# Reviewing antibody variants against a HicB-like antitoxin

A lysine on a surface loop marks this site, its positive charge set between a hydrophobic helix face and a run of strands. The target is a HicB-like antitoxin domain-containing protein from a Candidatus Woesearchaeota archaeon, and the binder is an antibody Fv. All structures and binding outcomes here are computed, and none has been measured.

Target sequence: MEIPMSRKFSVIIEQDEDGVFVGRVPELKGCLSQGDTIEELLDHIKEAIAVCLEAADESTSRFVDVKTVEVEA

Starting design: VH: EVQLVQSGPEVKKPGASIKVSCRASGYTYTYYTDTWVRQAPGQGLEWMGWINENSGYTNSAQKFQGRVTMTTDTSTSTAYMEVRSLRSDDTAVYYCARIEISPYTGDQPSYWGQGTLVTVSS VL: DIVMTQSPLSLPVTLGQPASISCRSSRGLVKGFLIAEINWFQQRPGQSPRRLIHNISNRDSGVPDRFSGSGSRTDFTLKISRVEAEDVGVYYCMQEWPALDTFGQGTKVEIK

In silico complex, binder last:
């Protein structure tokens, strides 16, 4: 019995000078989107990912996780 | 500083293949792409394709119709681009570039190889 | 396919004066909330290209602040506020889109 699988992608998020959130998916060519909130951006980036996947070969790598590390500087 | 060094010039006959290498040295960001661009004599720049060695995804310009293959060898920090079924209008300088992926507001530089002249003549 | 049209194709400029290069896309690229990335490149005589501007207006590291980019939808502009001798070369806009990256024809900037 097959189990449906989803794909995970990294999203690098910044806020521009106008307060707009901009997201980039580094795994995929040209995968850039924006939104007025992080929630809206994430909804938009899912659709952007779908467009970019149509243009790309299937990857053999899988995303595992992104961790943030704090250090004293 | 990243430095990209490409393989030397080559002369090929129509129907042959060419594989251009591009070796990177120096410090880079954790995310980057290897991009290939060509420039026919006296002409402008033409995008050929893109590969992300971290994700394994690639894109090629439709113009090449599957006769371009891009690969990487992470153990030697070398990217490769092969063009098969060469035609005389494939005569060009072929550039590799490494573009580090930045956030929207980042100011990441692009790094370019010196170019490889490929001449296709009968 | 997308055609990026630059104007002018040749731009003689006096040292210290401003220069402006326009770039127009044959159609807007809007699908699935993708933002088309507009980049500008410089190629000095006998050299490899380098990117100056990414995402319409963001200068790459090491690019002088006399270079600026602007635009929206299908119309984009690169400006050099005060042309210097080192700015001689060919300038290209490029619209980034998955598998459809397209350069303009180039604009040759010369000192007159």
């Amino acid at each position: 019995m097959e189990i449906p699988m989803s794909r995970k992608f990294s999203v690098i998020i910044e806020q521009d000078e106008d307060g707009v959130f901009v997201g980039r998916v580094p795994e995929l060519k040209g995968c850039l989107s924006q939104g007025d909130t992080i929630e809206e951006l994430l909804d938009h980036i899912k659709e952007a990912i779908a467009v970019c996947l149509e243009a790309a070969d299937e990857s053999t790598s899988r995303f595992v996780d992104v961790k943030t590390v704090e250090v004293e500087a | 500083e990243v430095q990209l060094v490409q393989s030397g010039p080559e002369v090929k006959k129509p129907g042959a293949s060419i594989k251009v290498s591009c070796r990177a040295s120096g410090y880079t960001y954790t995310y980057y792409t290897d991009t290939w661009v060509r420039q026919a004599p006296g002409q402008g720049l033409e995008w050929m394709g893109w590969i992300n060695e971290n994700s394994g995804y690639t894109n090629s310009a439709q113009k090449f119709q599957g006769r371009v293959t891009m690969t990487t060898d992470t153990s030697t920090s070398t990217a490769y681009m092969e063009v098969r079924s060469l035609r005389s209008d494939d005569t060009a300088v072929y550039y590799c570039a490494r573009i580090e992926i930045s956030p929207y507001t980042g100011d990441q530089p692009s790094y370019w190889g010196q170019g490889t002249l490929v001449t296709v003549s009968s | 396919d997308i055609v990026m049209t630059q104007s002018p194709l040749s731009l003689p400029v006096t040292l210290g004066q401003p220069a402006s290069i326009s770039c127009r896309s044959s159609r807007g690229l809007v699908k699935g909330f993708l933002i088309a990335e507009i980049n500008w490149f410089q190629q000095r005589p006998g050299q490899s290209p380098r990117r100056l501007i990414h995402n319409i207006s963001n200068r790459d590291s090491g690019v002088p602040d006399r270079f600026s980019g602007s635009g929206s939808r299908t119309d984009f502009t690169l400006k050099i506020s005060r042309v210097e001798a080192e700015d001689v070369g060919v300038y290209y806009c490029m619209q980034e889109w998955p598998a459809l990256d397209t350069f303009g024809q180039g604009t040759k900037v010369e000192i007159k």

Numbering runs sequentially along each chain. In the starting model, the lysine, target K29, lies against heavy-chain W50 and forms salt bridges with light-chain E96 and D101. CDR-L1 spans target L32 to Q34 and the neighboring helix. Each variant is compared with the baseline, the best design up to that point.

## Heavy-chain Y57L

Heavy-chain Y57L is predicted to be harmful. The CDR-H2 tyrosine hydrogen-bonds to target R7 and rests against L28, L53, A56 and E58. Leucine has neither its reach nor its hydroxyl, which may matter in this starting design, but the variant cannot be placed reliably enough to tell. The baseline stands.

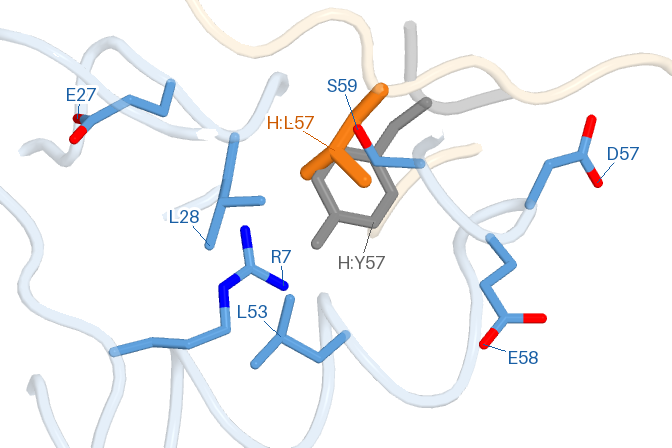
Heavy-chain Y57L near target R7, L28, L53 and E58, with the old side chain gray, the new one orange and target residues blue. Here and below, any dashes link polar atoms that lie close in one sampled model; the text follows the consensus of the predictions, so the two can differ.

## Heavy-chain Y31F and light-chain P98A

Heavy-chain Y31F with light-chain P98A gives a large predicted gain and becomes the baseline. In CDR-H1, phenylalanine keeps the contact with target P26 and adds V66. In CDR-L3, light-chain position 98 trades its contact with target C52 for a backbone hydrogen bond to G30, while light-chain A99 gains one to target K29. CDR-H2 also picks up target D57 and S59.

Alanine has the backbone NH that proline lacks, so it plausibly lets CDR-L3 pair with the target loop. This variant alone cannot divide the credit.

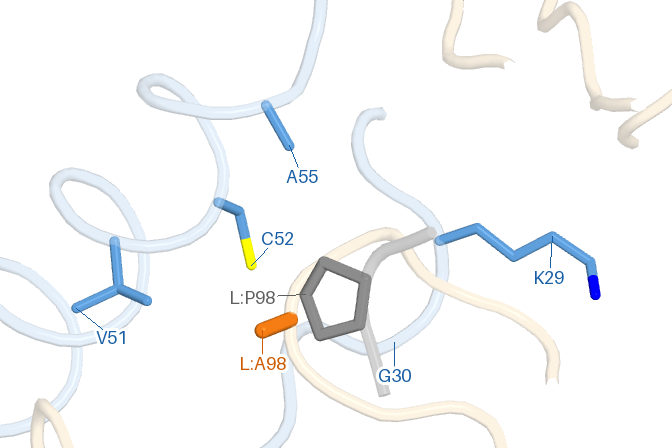
Light-chain P98A beside target K29, G30 and C52.

## Heavy-chain Y104F and light-chain E37D

Heavy-chain Y104F with light-chain E37D is predicted to be harmless, and the baseline stays. The CDR-H3 tyrosine only grazes target E14, and phenylalanine finds no stable partner. The shorter aspartate in CDR-L1 keeps contact with target L32 but loses the salt bridge to R24, suggesting that this bridge is dispensable.

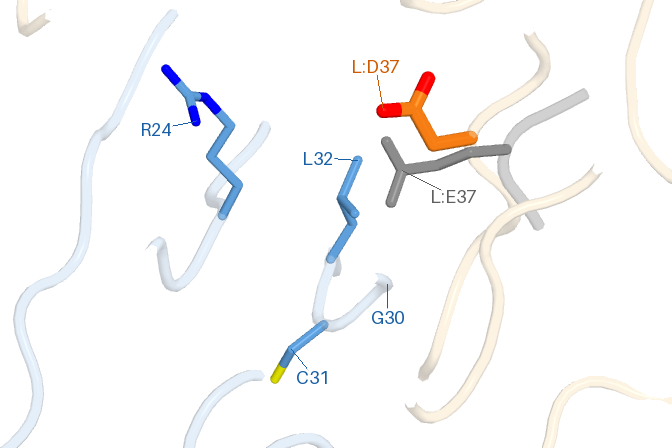
Light-chain E37D with target R24 and L32.

## Heavy-chain F31A/Q108N

The prediction for heavy-chain F31A/Q108N is essentially unchanged, so neither mutation is kept. Alanine gives up the ring's contacts with target P26 and V66, while position 108 in CDR-H3 only brushes target R24 in either form. The ring appears to contribute little here, hinting that light-chain P98A drove the earlier gain.

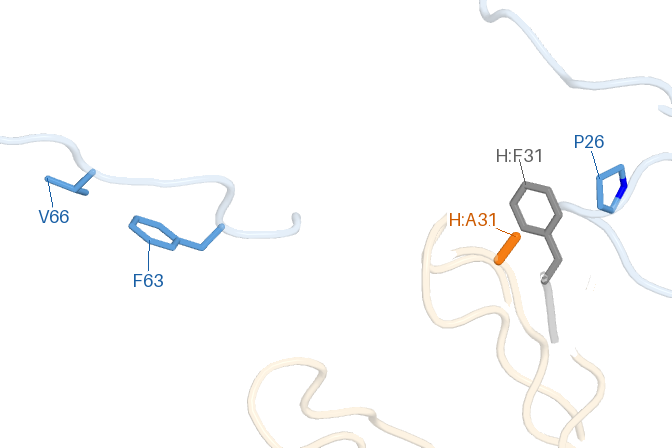
Heavy-chain F31A near target P26, F63 and V66.

## Heavy-chain F31L/T105I and light-chain G32I

Heavy-chain F31L/T105I with light-chain G32I brings a large predicted loss and is dropped. In the baseline, heavy-chain F31 meets target P26 and V66, heavy-chain T105 touches target E14, and light-chain G32 makes a backbone hydrogen bond with target A48. The variant has no dependable modelled placement. A beta-branched isoleucine could strain CDR-L1 where glycine approaches the helix, but no single mutation can be blamed.

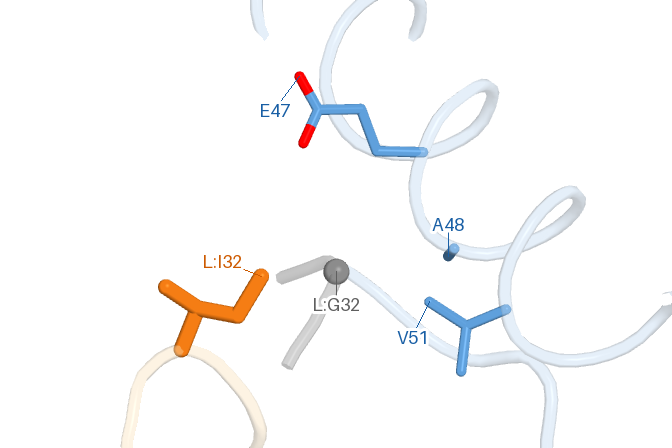
Light-chain G32I, laid onto the earlier design's pose, beside target E47, A48 and V51.

## Light-chain G32R

On its own, light-chain G32R is predicted to be harmful and is not kept. The backbone bond to target A48 disappears, and arginine merely skims E47 without forming a salt bridge. Light-chain L34 also loses target C31, and light-chain E37 loses target R24. A long, charged side chain seems to unsettle CDR-L1 here without offering anything in return.

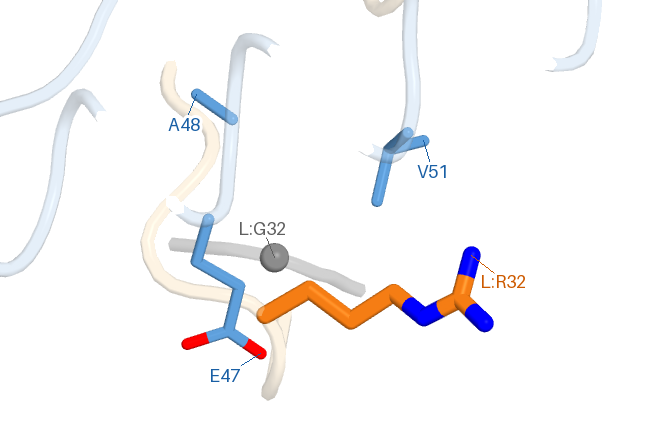
Light-chain G32R facing target E47, A48 and V51.

## Heavy-chain I99E

Heavy-chain I99E yields a predicted gain and becomes the baseline. This CDR-H3 position is only marginally in contact with target K29, before and after. Nearby, heavy-chain T35 gains a hydrogen bond to the lysine as heavy-chain T33 loses touch with it. Replacing a hydrophobic group with an acid probably makes the surroundings more favorable to the positive charge.

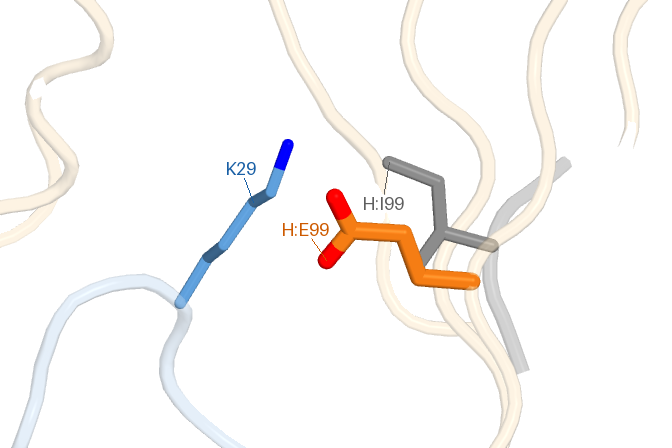
Heavy-chain I99E near target K29.

## Heavy-chain Y57R and light-chain K31E

Combining heavy-chain Y57R with light-chain K31E produces a predicted loss, leaving the baseline in place. The tyrosine, which now lies against target F9, L28, L53 and E58, gives way to an arginine that pairs with E27 but sits close to the like charge of R7. CDR-H2 loses hydrogen bonds to the target backbone at E27 and S59, and the new light-chain glutamate scarcely reaches target V51, which lysine contacted.

Heavy-chain E99 gains a salt bridge to target K29, yet repulsion and lost hydrophobic contact likely outweigh it. The mutations' separate shares are unknown.

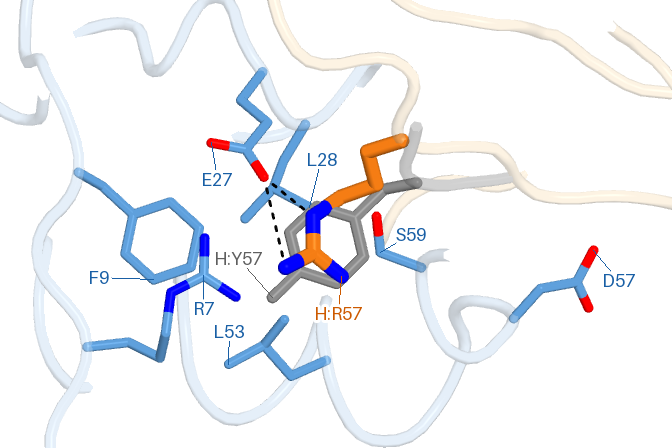
Heavy-chain Y57R among target R7, F9, E27 and L28.

## Heavy-chain F31Y

Restoring tyrosine with heavy-chain F31Y is predicted to be harmless, and phenylalanine stays. The ring retains target P26 and adds a hydrogen bond to S10, while heavy-chain N59 loses target A55 and light-chain A99 loses target C52. The hydroxyl's lack of net effect further suggests that light-chain P98A was the useful half of its pair.

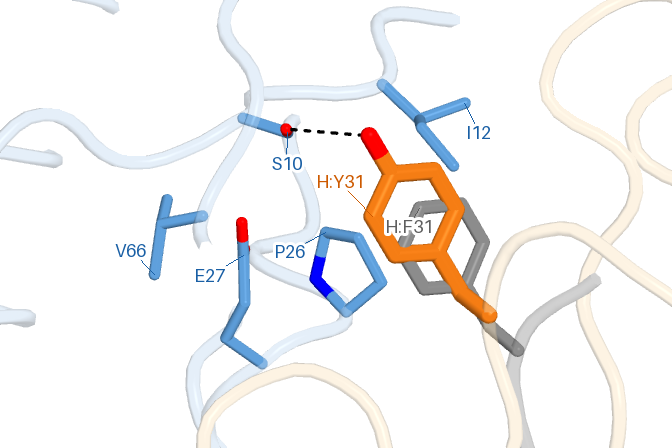
Heavy-chain F31Y with target S10 and P26.

## Heavy-chain Y29P/Y32V/Y57L

Heavy-chain Y29P/Y32V/Y57L is predicted to be helpful, and all three mutations enter the baseline. Positions 29 and 32 in CDR-H1 have no lasting target contact before or after. Leucine at 57 keeps target F9, L28 and E58 but loses L53. Heavy-chain T58 and I101 lose target D57 and I12, respectively.

These contacts do not explain the gain, though a change in CDR-H1 shape might. Y57L was a predicted loss in the starting design, where tyrosine bonded to target R7. That bond is already absent from the baseline it enters here, so the mutation's effect may depend on context.

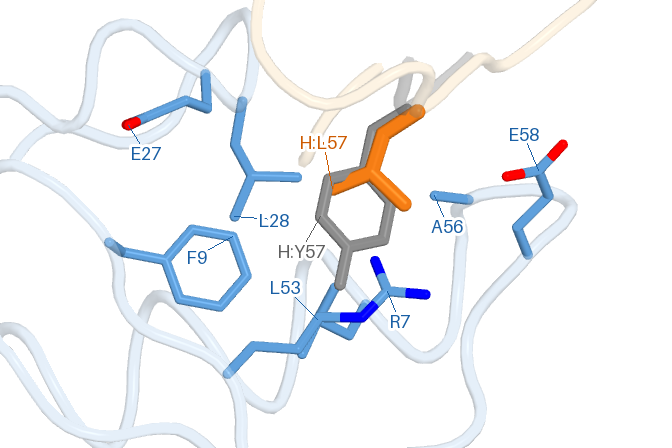
Heavy-chain Y57L beside target F9, L28, L53 and E58.

## Light-chain E96R/D101G

Light-chain E96R/D101G is predicted to be very harmful and is discarded. Arginine puts a positive charge next to target K29, glycine removes the aspartate's salt bridge to it, and heavy-chain T35 loses its hydrogen bond to the same lysine. The mutations are not separated, but together they dismantle its acidic surroundings, the likely cause of the loss.

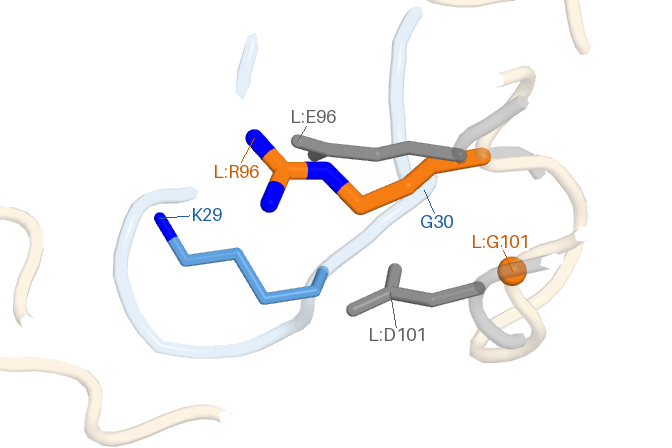
Light-chain E96R/D101G around target K29 and G30.

## Light-chain A99V/L100V

Light-chain A99V/L100V makes little predicted difference and is not adopted. Valine at 99 preserves the backbone bond to target K29 and adds contact with L28, C52 and A55, while position 100 stays at the lysine's fringe. Heavy-chain N59 and S60 gain hydrogen bonds to target D57 as heavy-chain L57 loses target E58. The added contacts bring no evident benefit.

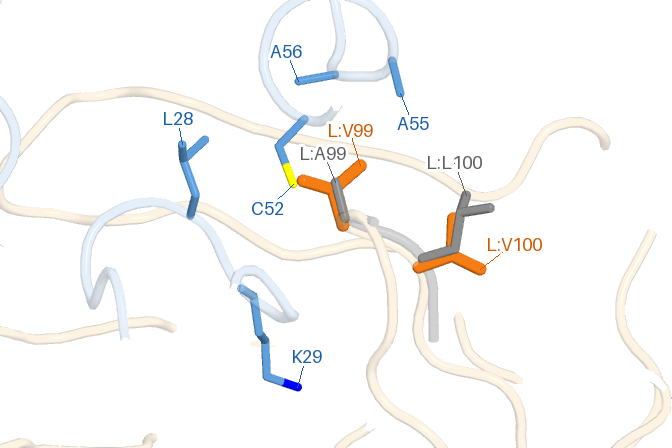
Light-chain A99V/L100V with target L28, K29, C52 and A55.

## Heavy-chain P103E and light-chain F33N/N58R

Heavy-chain P103E with light-chain F33N/N58R is predicted to be harmless, so the baseline holds. The glutamate gives up proline's contact with target I12 and only brushes V69 and V71. Asparagine keeps the backbone bond to target S33 and the contact with H44, and hydrogen-bonds to E47. In CDR-L2, arginine forms a new salt bridge with target E14. These changes may offset one another, or each may matter little.

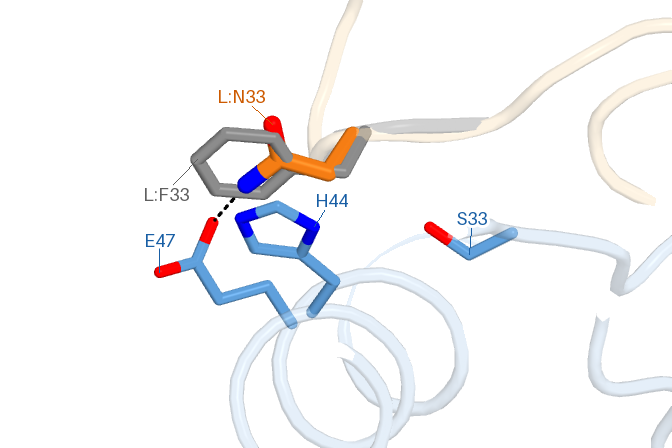
Light-chain F33N beside target S33, H44 and E47.

## Heavy-chain F31Y and light-chain G32F

Heavy-chain F31Y with light-chain G32F comes out about level in the prediction and is not carried forward. Tyrosine keeps the ring's contacts with target S10, I12, P26 and E27 and again hydrogen-bonds to S10. The light-chain phenylalanine exchanges glycine's bond to target A48 for contact with H44, while light-chain L34 loses target C31 and C52. Glycine is thus not indispensable, perhaps because a ring can compensate where arginine does not.

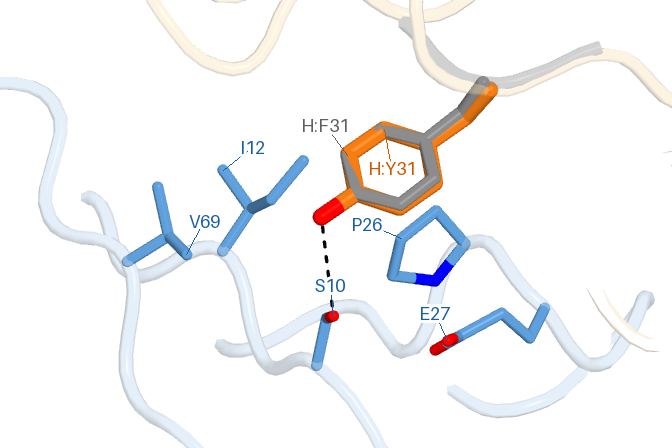
Heavy-chain F31Y near target S10, I12, P26 and E27.

## Light-chain F33N/A99V

Light-chain F33N/A99V is predicted to be harmless, and the baseline is retained. Asparagine again hydrogen-bonds to target E47 and stays against H44, while valine reaches target C52, A55 and A56. The backbone bonds to target S33 and K29 both survive, which may explain why these side chains can vary.

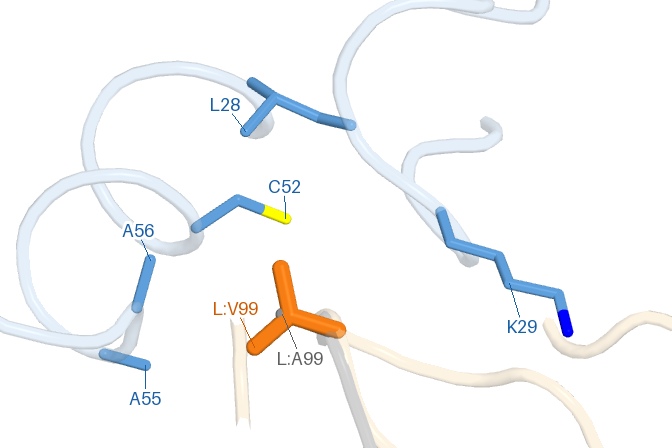
Light-chain A99V with target K29, C52, A55 and A56.

## The resulting design

The best design overall carries heavy-chain Y29P/Y31F/Y32V/Y57L/I99E and light-chain P98A. It represents a large predicted gain over the start, and its interface is modelled with moderate confidence.

Final design: VH: EVQLVQSGPEVKKPGASIKVSCRASGYTPTFVTDTWVRQAPGQGLEWMGWINENSGLTNSAQKFQGRVTMTTDTSTSTAYMEVRSLRSDDTAVYYCAREEISPYTGDQPSYWGQGTLVTVSS VL: DIVMTQSPLSLPVTLGQPASISCRSSRGLVKGFLIAEINWFQQRPGQSPRRLIHNISNRDSGVPDRFSGSGSRTDFTLKISRVEAEDVGVYYCMQEWAALDTFGQGTKVEIK

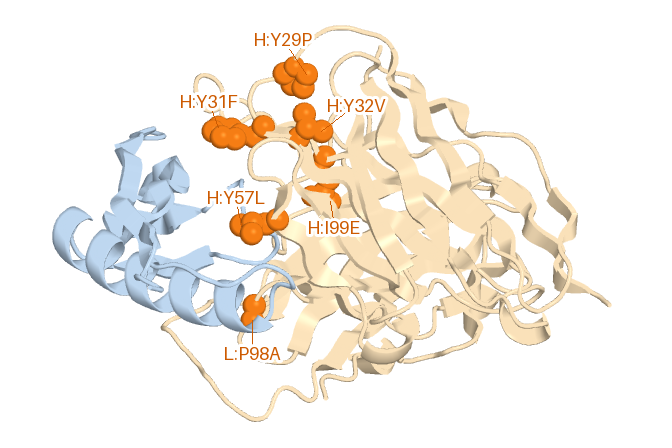
The whole final complex, with the target pale blue, the binder pale orange and side chains that differ from the start as orange spheres.

## What the predictions favor

The predictions favor an acidic pocket for target K29. Heavy-chain E99 and light-chain D101 form salt bridges to it in the final model, supported by heavy-chain T35 and W50 and light-chain E96. They also favor backbone pairing: light-chain A98 and A99 with target G30 and K29, and light-chain F33 and I35 with target S33 and L32. A small residue with a free backbone NH appears to suit light-chain position 98.

Heavy-chain position 57 appears to want a hydrophobic side chain against target F9 and L28, with tyrosine or leucine depending on context. Light-chain L34 covers target C31, A48, V51 and C52, though it is never varied. Heavy-chain position 31 and light-chain positions 33 and 99 tolerate the substitutions in the neutral variants, and salt bridges to target R24 or E14 show no clear benefit.

The predictions argue against stripping acids from around target K29, placing positive charge beside target K29 or R7, and putting arginine at light-chain position 32.